# Shaping a nanobody to the helices and loop of a DUF892 protein

The target's only tryptophan sits at the edge of a site that is rich in acidic residues and spans helices and a loop. That target is a DUF892 family protein from Flammeovirgaceae, and the binder is a nanobody. Every structure and outcome here is a computer model's view of the interface, with nothing measured in a laboratory.

Target sequence: MKPINNLADLFIELLKNRYDSEQQQIEAFPELMEEASSTALKNAIQTSINRSKIHFKKIVTIFNSLKVDPVDDVCEGCLVMINDAWKLIRKAGNKEIKDAALITAIQHIHHYDIAGYGSLSAYAIILGYDEIAHELHEMLDEEKNLDEILKEVALNSVNKKANKEIVL

Starting nanobody: EVQLVESGGGLVQPGGSLRLSCTASGMISRINIMGWYRQAPGNQRELAATIRSLGGTKYADSVKGRFTISRDKNTVYLQMNSLKPEDTAVYYCHLIIFIRGAGYVDYWGQGTQVTVSS

Computed backbone of the complex, before any changes:
């Protein structure tokens, strides 16, 4: 295990974390989308998938420009959150509850992404990687927008439907 | 339901080569990470190599340049060249498979002995 001795090392380690996290989302979110019942939710998850594909390509380009191999350590945090999403939706007693659970689980993953890109963008500025910092900040803003999209889906329809099913 | 079949171990002289294989079968939608770990007597299990579904590879420093990991669908291979006595270990196939309804689940092979001695 290579030690992290400076900010540049930390930046590389966290960028490798983003590389693997985005790959996991690209692989797992299509399966989660198939469990969604609400069309608005399916569309939101599709947007997440599409942005993860773009983010993954940008991360690869960043690694190439730094001449660093994105050597894979598994992002265990993302892996466990995806597994927790499946555990939660398996417990859902109806499709409306499942949709609400999906939104919550996917929002947690996007907040993990927000924290990751926020830290990377700030480190890149300090390290003098101005073009890379700009790219990472755009990815951060896109993750924040994904969270807002999911919040709107939850507030406008999904959570209300989930509560009415329980009353019935 | 996932079953792993490992093969390719054995006894070789220093400088020799072996090719390990591990095939996963059962109800598998996709295999996301495939790899090989090894454990010498008295030591902890350590990573030798992994390959990801999108092609990224990782090698332990001790095998870099001598070992090559590759995959073909549900089979992972480890080509081991220029073998040294310190490569003597039990080699375990390790897969992380995405299973609909369960998420990422890891599976370990039963292990195959590789012995490098003169």
């Amino acid at each position: 295990m290579k030690p992290i001795n400076n900010l540049a090392d930390l930046f590389i380690e966290l960028l490798k974390n983003r590389y693997d996290s985005e790959q996991q989302q690209i692989e797992a979110f299509p399966e989660l989308m198939e469990e969604a019942s609400s069309t608005a939710l399916k569309n939101a998850i599709q947007t997440s998938i599409n942005r993860s594909k773009i983010h993954f390509k940008k991360i690869v380009t960043i690694f190439n420009s730094l001449k660093v191999d994105p050597v894979d350590d598994v992002c265990e945090g993302c892996l466990v959150m995806i597994n927790d999403a499946w555990k939660l939706i398996r417990k859902a007693g109806n499709k409306e509850i499942k949709d609400a659970a999906l939104i919550t689980a996917i929002q947690h993953i996007h907040h993990y992404d927000i924290a990751g890109y926020g830290s990377l963008s700030a480190y890149a500025i300090i390290l003098g990687y101005d073009e890379i910092a700009h790219e990472l900040h755009e990815m951060l803003d896109e993750e924040k927008n994904l969270d807002e999209i999911l919040k709107e889906v939850a507030l406008n329809s999904v959570n209300k439907k989930a509560n009415k099913e329980i009353v019935l | 339901e996932v079953q792993l079949v490992e093969s390719g171990g054995g006894l070789v002289q220093p400088g020799g080569s072996l090719r390990l294989s591990c095939t996963a079968s059962g109800m598998i939608s996709r295999i996301n990470i495939m790899g090989w770990y090894r454990q010498a007597p008295g030591n902890q299990r350590e990573l030798a190599a992994t390959i990801r579904s999108l092609g990224g590879t990782k090698y332990a420093d001790s095998v870099k340049g001598r070992f090559t990991i590759s995959r073909d669908k549900n089979t992972v291979y480890l080509q081991m060249n220029s073998l040294k006595p310190e490569d003597t270990a039990v080699y375990y196939c390790h897969l992380i498979i995405f299973i609909r309804g369960a998420g990422y689940v890891d599976y370990w092979g039963q292990g195959t002995q590789v012995t490098v001695s003169s």

Numbering runs sequentially along each chain rather than following an antibody scheme. Edits are always to the nanobody, whose binding loops are CDR1, CDR2 and CDR3. Each candidate is compared with the working design, the best so far.

## The helical face

How does L54Q, in CDR2, alter the interaction with the target?

Prediction: The interaction is diminished, and the starting design stays. Leu54 rests against the target's Gln23 and Phe56, whereas the glutamine candidate cannot be placed reliably. Losing a hydrophobic partner for Phe56 may matter in this setting.

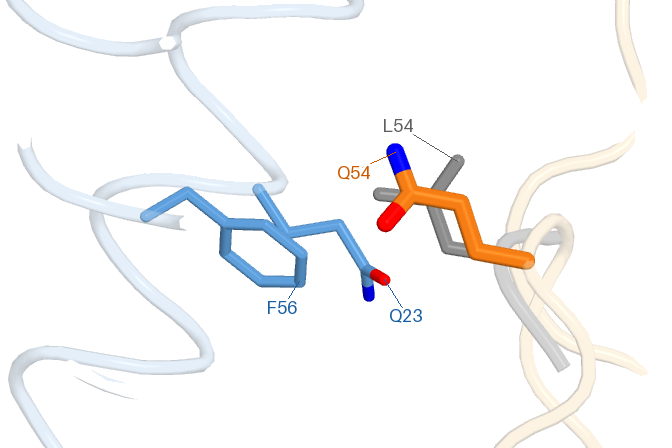
L54Q, overlaid on the earlier pose, is shown near Gln23 and Phe56, with the old side chain gray, the new one orange and target residues blue. Here and below, any dashes link polar atoms that lie close in one sampled model; some don't hold up in repeat predictions, and the text doesn't count them.

After N32R in CDR1, with F98L and G103S in CDR3, how well does the nanobody bind?

Prediction: Probably less well, so none is kept. Originally, Asn32 hydrogen-bonds to the target's Glu27, Phe98 lies against its Ala28, Glu31 and Trp86, and Gly103 grazes its Asn83 and Trp86. The new arrangement is uncertain, and no single edit can be blamed.

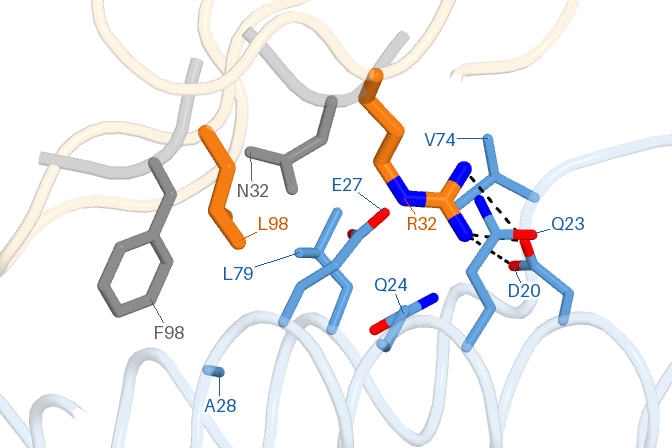
F98L and N32R are shown with target residues including Asp20, Gln24, Glu27 and Ala28.

What does F98L alone do to affinity?

Prediction: It raises it greatly, and this becomes the working design. Leucine gives up the target's Glu31 and Trp86 and settles against Glu27 and Ala28, while the binder's Arg100 now lies along Glu31. A smaller hydrophobic side chain seems to fit this helix better. The previous setback therefore probably involves N32R, G103S or both.

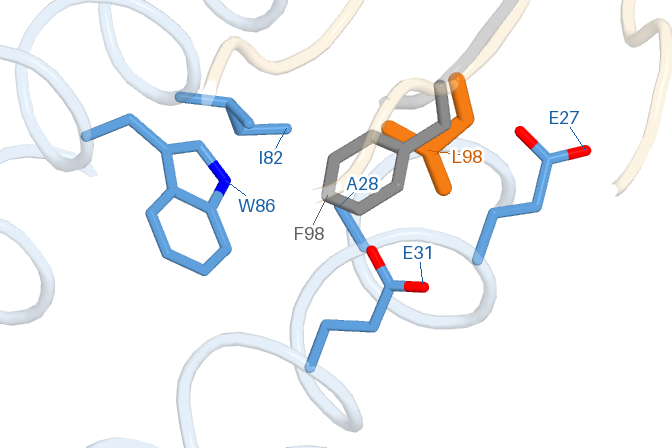
F98L is shown with the target's Glu27, Ala28, Glu31 and Trp86.

How do R30K, L54V and A102G, one in each CDR, look for binding?

Prediction: Very poor; binding deteriorates sharply and all are dropped. Beforehand, Arg30 hydrogen-bonds to the backbone of the target's Glu27, Leu54 skims its Gln23, and Ala102 skims its Asn83, Trp86 and Arg90. Each edit shortens a side chain, but without a dependable model of the complex the cause stays open.

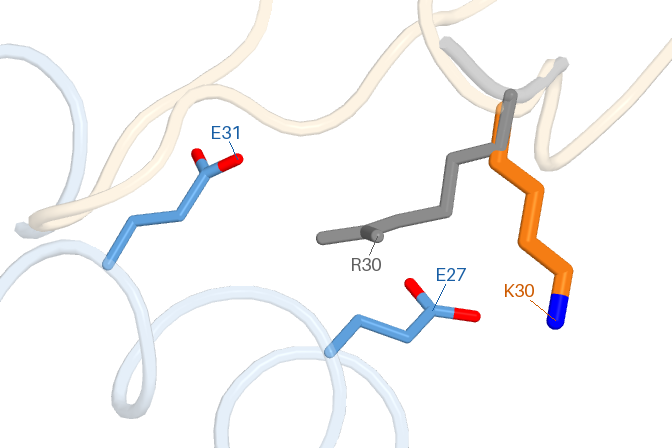
R30K, overlaid on the earlier pose, is shown with the target's Glu27 and Glu31.

How does N32H, in CDR1, change binding?

Prediction: It boosts binding and is carried forward. Histidine keeps asparagine's hydrogen bond to the target's Glu27, adds one to Asp20, and nestles against Gln23, Gln24 and Glu27. Its larger, polar ring plausibly spans this acidic patch better. The binder's Ser29, Arg52 and Ser53 also gain hydrogen bonds, though Arg30 loses its bond and Arg100 leaves the target's Trp86.

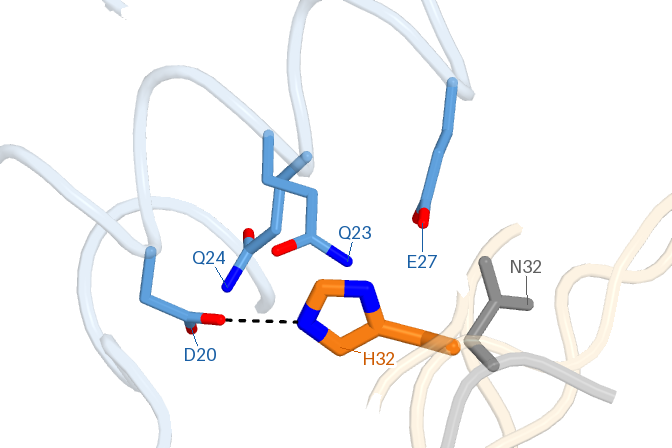
N32H is shown with the target's Asp20, Gln23, Gln24 and Glu27.

## Around CDR3

Does I96L leave affinity intact?

Prediction: Yes, affinity is about the same, and Ile96 stays. Leucine sits more closely against the target's Val74 and Leu79, which isoleucine only brushes. These similarly sized hydrophobic side chains appear to serve equally well.

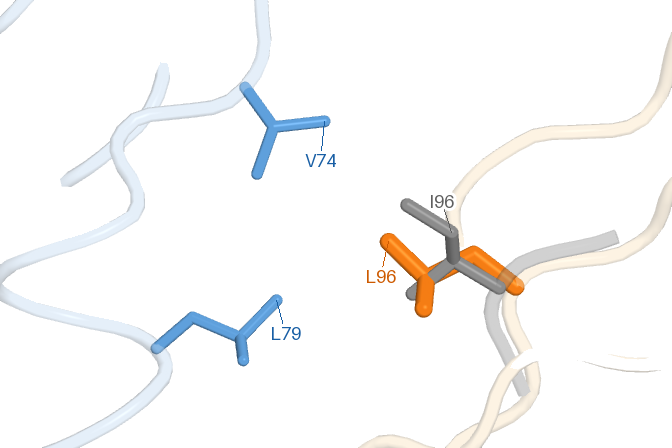
I96L is shown with the target's Val74 and Leu79.

How does L98P alter the interaction?

Prediction: The interaction is severely diminished, so Leu98 stays. Proline loses leucine's hold on the target's Glu27 and Ala28, and the binder's Ser29 loses its hydrogen bond to Glu31. New contacts from the binder's Arg100 to Trp86 and Tyr104 to Ala28 do not compensate. Proline probably lacks the reach, and its rigid backbone may distort CDR3.

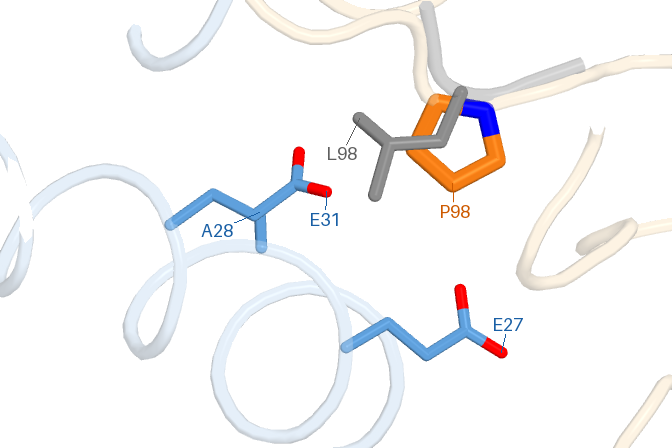
L98P is shown with the target's Glu27, Ala28 and Glu31.

After A102N, how well does the nanobody bind?

Prediction: Probably about as well as before, and the edit is not kept. Alanine only grazes the target's Asn83 and Trp86, while asparagine hydrogen-bonds to Arg90. However, the binder's Arg100 loses its contact with Glu34 and its salt bridge to Glu35, so gain and loss may cancel.

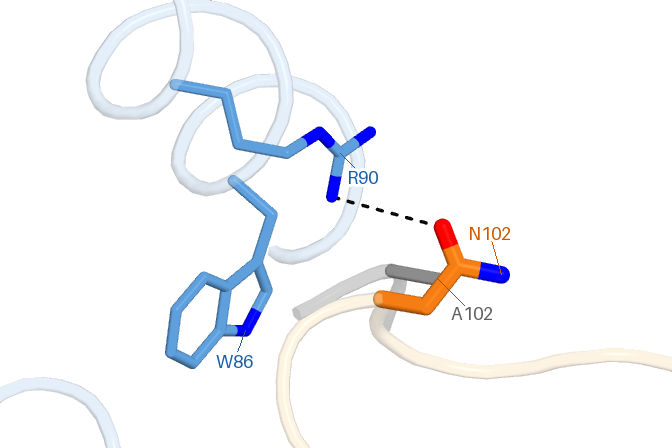
A102N is shown with the target's Trp86 and Arg90.

## CDR2 and the neighboring loops

What does S53G do to affinity?

Prediction: It leaves it essentially unchanged, and Ser53 stays. Serine's hydrogen bonds to the target's Gln23 and Glu27 vanish, leaving glycine in faint contact with Gln23. Such bonds may be worth little when water can supply alternatives.

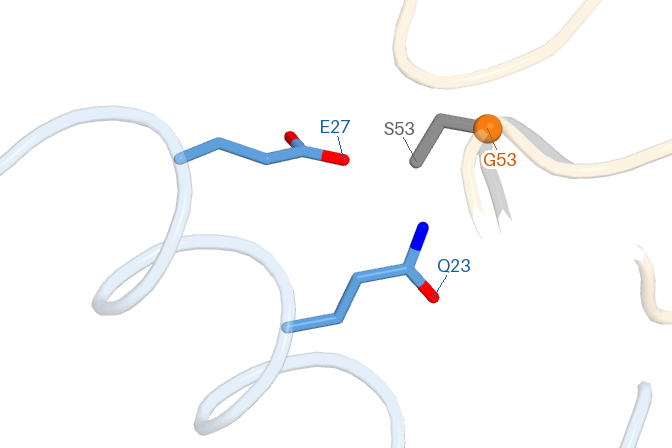
S53G is shown with the target's Gln23 and Glu27.

How do R52G and G56A in CDR2, with A102I in CDR3, look for binding?

Prediction: Promising; binding improves and all three are carried forward. Arg52 forms a salt bridge with the target's Asp20, touches Val71 and hydrogen-bonds to the Asp72 backbone, while glycine makes no lasting contact. Ala56 rests on the target's Val71, which Gly56 only skims, and Ile102 remains peripheral. Removing the bulky arginine may let CDR2 settle against the target's loop, but no edit is tested separately.

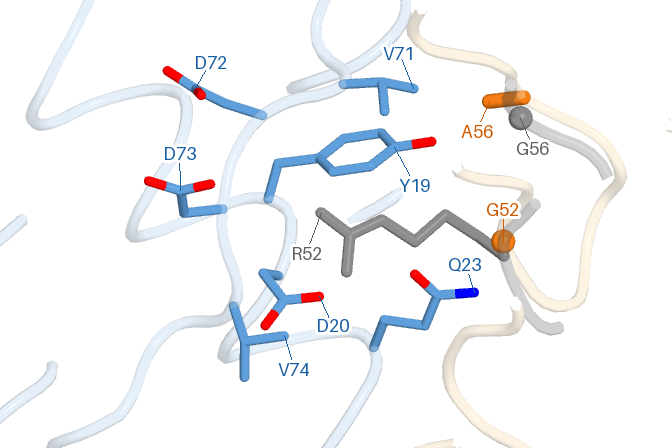
R52G and G56A are shown with target residues including Asp20, Val71 and Asp72.

How does L54Q change binding in this working design?

Prediction: It leaves binding much as is, and is not kept. Both leucine and glutamine lie against the target's Phe56, so a hydrophobic tip seems unnecessary here. The same edit hurts the starting design, suggesting that its effect depends on the surrounding residues.

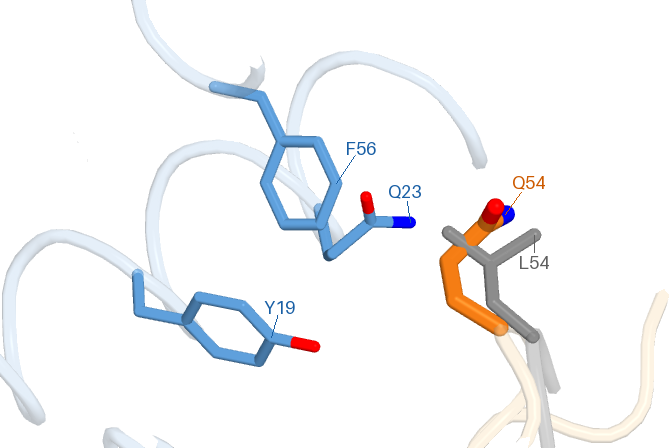
L54Q is shown with the target's Tyr19, Gln23 and Phe56.

Do L54K, L98V and G103F together leave affinity intact?

Prediction: No, affinity drops steeply, and the set is discarded. Leu54 normally meets the target's Phe56, Leu98 its Glu27 and Ala28, and Gly103 just reaches its Asn83 and Trp86. No trustworthy arrangement emerges for the candidate. Added charge, shorter reach or crowding by the new ring could each contribute.

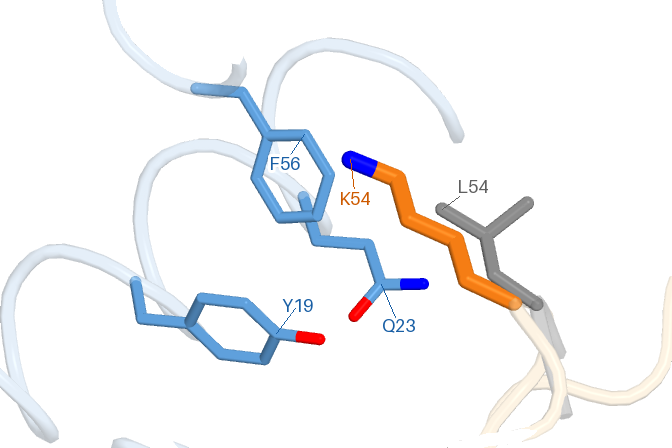
L54K, overlaid on the earlier pose, is shown with the target's Tyr19, Gln23 and Phe56.

## Across the helices and the acidic loop

How does L98F, restoring the original CDR3 residue, alter the interaction?

Prediction: The interaction is diminished, and Leu98 stays. Phenylalanine returns to the target's Glu31 and Trp86, keeping Ala28 but leaving Glu27. The binder's Arg100 trades close packing with Glu31 for a salt bridge and a hydrogen bond to its backbone, while Ser29 loses its bond to that glutamate. Again, leucine appears the better fit.

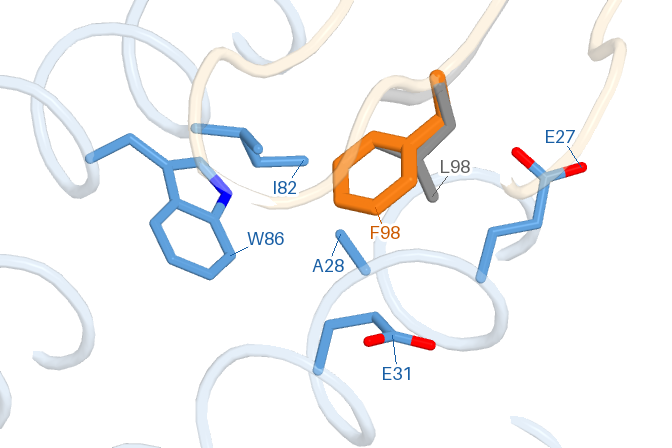
L98F is shown with the target's Glu27, Ala28, Glu31 and Trp86.

After I33S in CDR1 and L54Q in CDR2, how well does the nanobody bind?

Prediction: Probably better than before, and both edits are kept. Ile33 only brushes the target's Val74, whereas serine hydrogen-bonds to Asp72, as the binder's Thr50 now does too. Gln54 adds the target's Gln23 to Phe56, and Ala56 reaches its Tyr19 and Pro70, though His32 leaves Gln23. Since L54Q alone is neutral in this design, I33S probably drives the gain, alone or in concert, by offering the aspartate a hydroxyl.

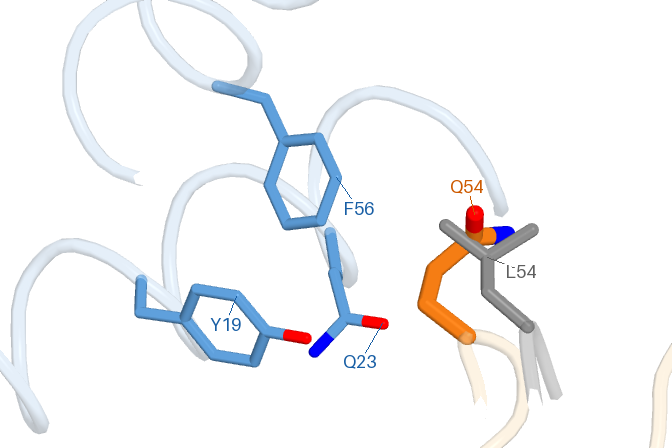
L54Q is shown beside the target's Tyr19, Gln23 and Phe56.

What do T57K in CDR2, with G103L and Y104R in CDR3, do to affinity?

Prediction: They lower it greatly and are dropped. In the working design, Thr57 pairs backbone to backbone with the target's Asp72, and Gly103 skims its Asn83 and Trp86. Tyr104 lies against the target's Gln24, Leu79 and Ile82, hydrogen-bonding to Glu27 and the Gln24 backbone, while its own backbone bonds to Asn83. The candidate has no reliable placement. Losing the tyrosine is a plausible cause, but the edits are confounded.

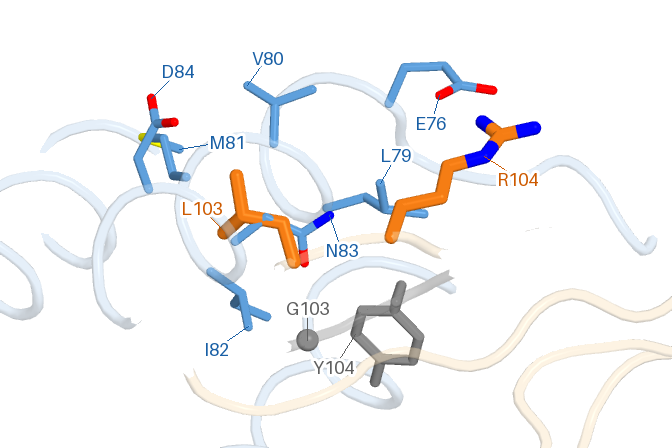
Y104R and G103L, overlaid on the earlier pose, are shown with target residues including Leu79, Ile82 and Asn83.

How does Y104Q alone look for binding?

Prediction: Very poor; binding deteriorates sharply, and Tyr104 stays. Glutamine can form hydrogen bonds but lacks the ring that covers the target's Leu79 and Ile82. With this single edit the complex can no longer be modelled with confidence, suggesting that the tyrosine is an anchor.

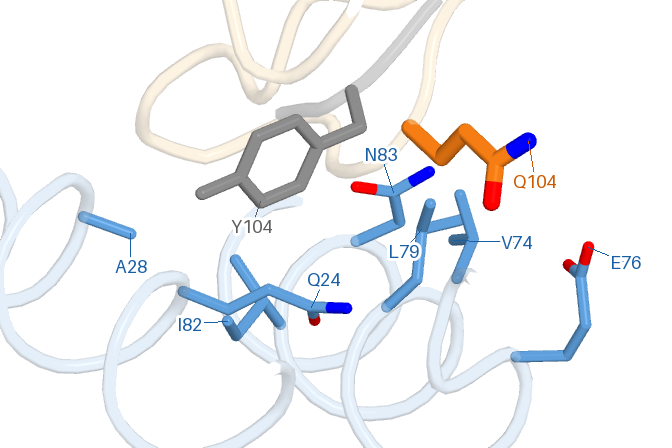
Y104Q, overlaid on the earlier pose, is shown with target residues including Gln24, Leu79, Ile82 and Asn83.

## What this target wants from a binder

The best design overall carries N32H, I33S, R52G, L54Q, G56A, F98L and A102I. It is predicted to bind far better than the starting nanobody, with a confidently modelled interface.

Final nanobody: EVQLVESGGGLVQPGGSLRLSCTASGMISRIHSMGWYRQAPGNQRELAATIGSQGATKYADSVKGRFTISRDKNTVYLQMNSLKPEDTAVYYCHLIILIRGIGYVDYWGQGTQVTVSS

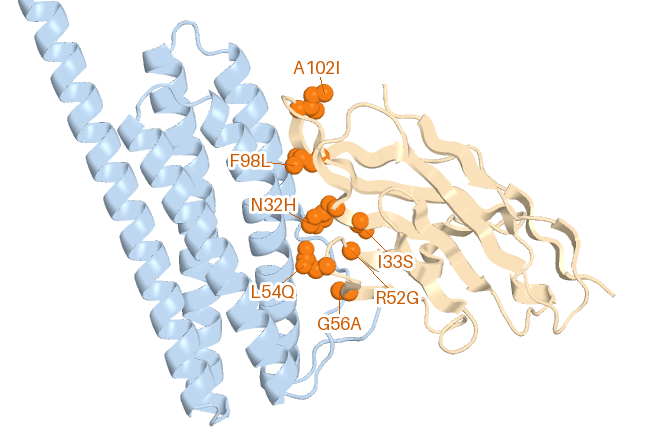
The final complex shows the target in pale blue and the binder in pale orange, with side chains that differ from the start as orange spheres.

On the helices, the predictions favor tyrosine at binder position 104, with its ring against the target's Leu79 and Ile82, and a medium-sized leucine at 98 against Glu27 and Ala28. They also favor histidine at 32, bridging the target's Asp20 and Glu27. The binder's Arg100 supplies positive charge to Glu34 and Glu35, although no candidate tests it.

At the target's loop, the predictions favor small residues, on evidence from combined edits. The binder's Ser33 and Thr50, and the backbones of Gly52 and Thr57, hydrogen-bond to Asp72. Its Ala56 meets Tyr19, Pro70 and Val71, and its unedited Lys58 pairs with Asp73. Binder positions 53, 96 and 102 tolerate the alternatives tried singly, while 54 depends on context.

The predictions argue against replacing the binder's Tyr104 or putting proline or phenylalanine at 98. Enlarging Gly103 deserves caution, since every candidate that does so fares worse, though always alongside other edits. Even on this acidic surface, fit seems to matter more than an extra salt bridge or hydrogen bond.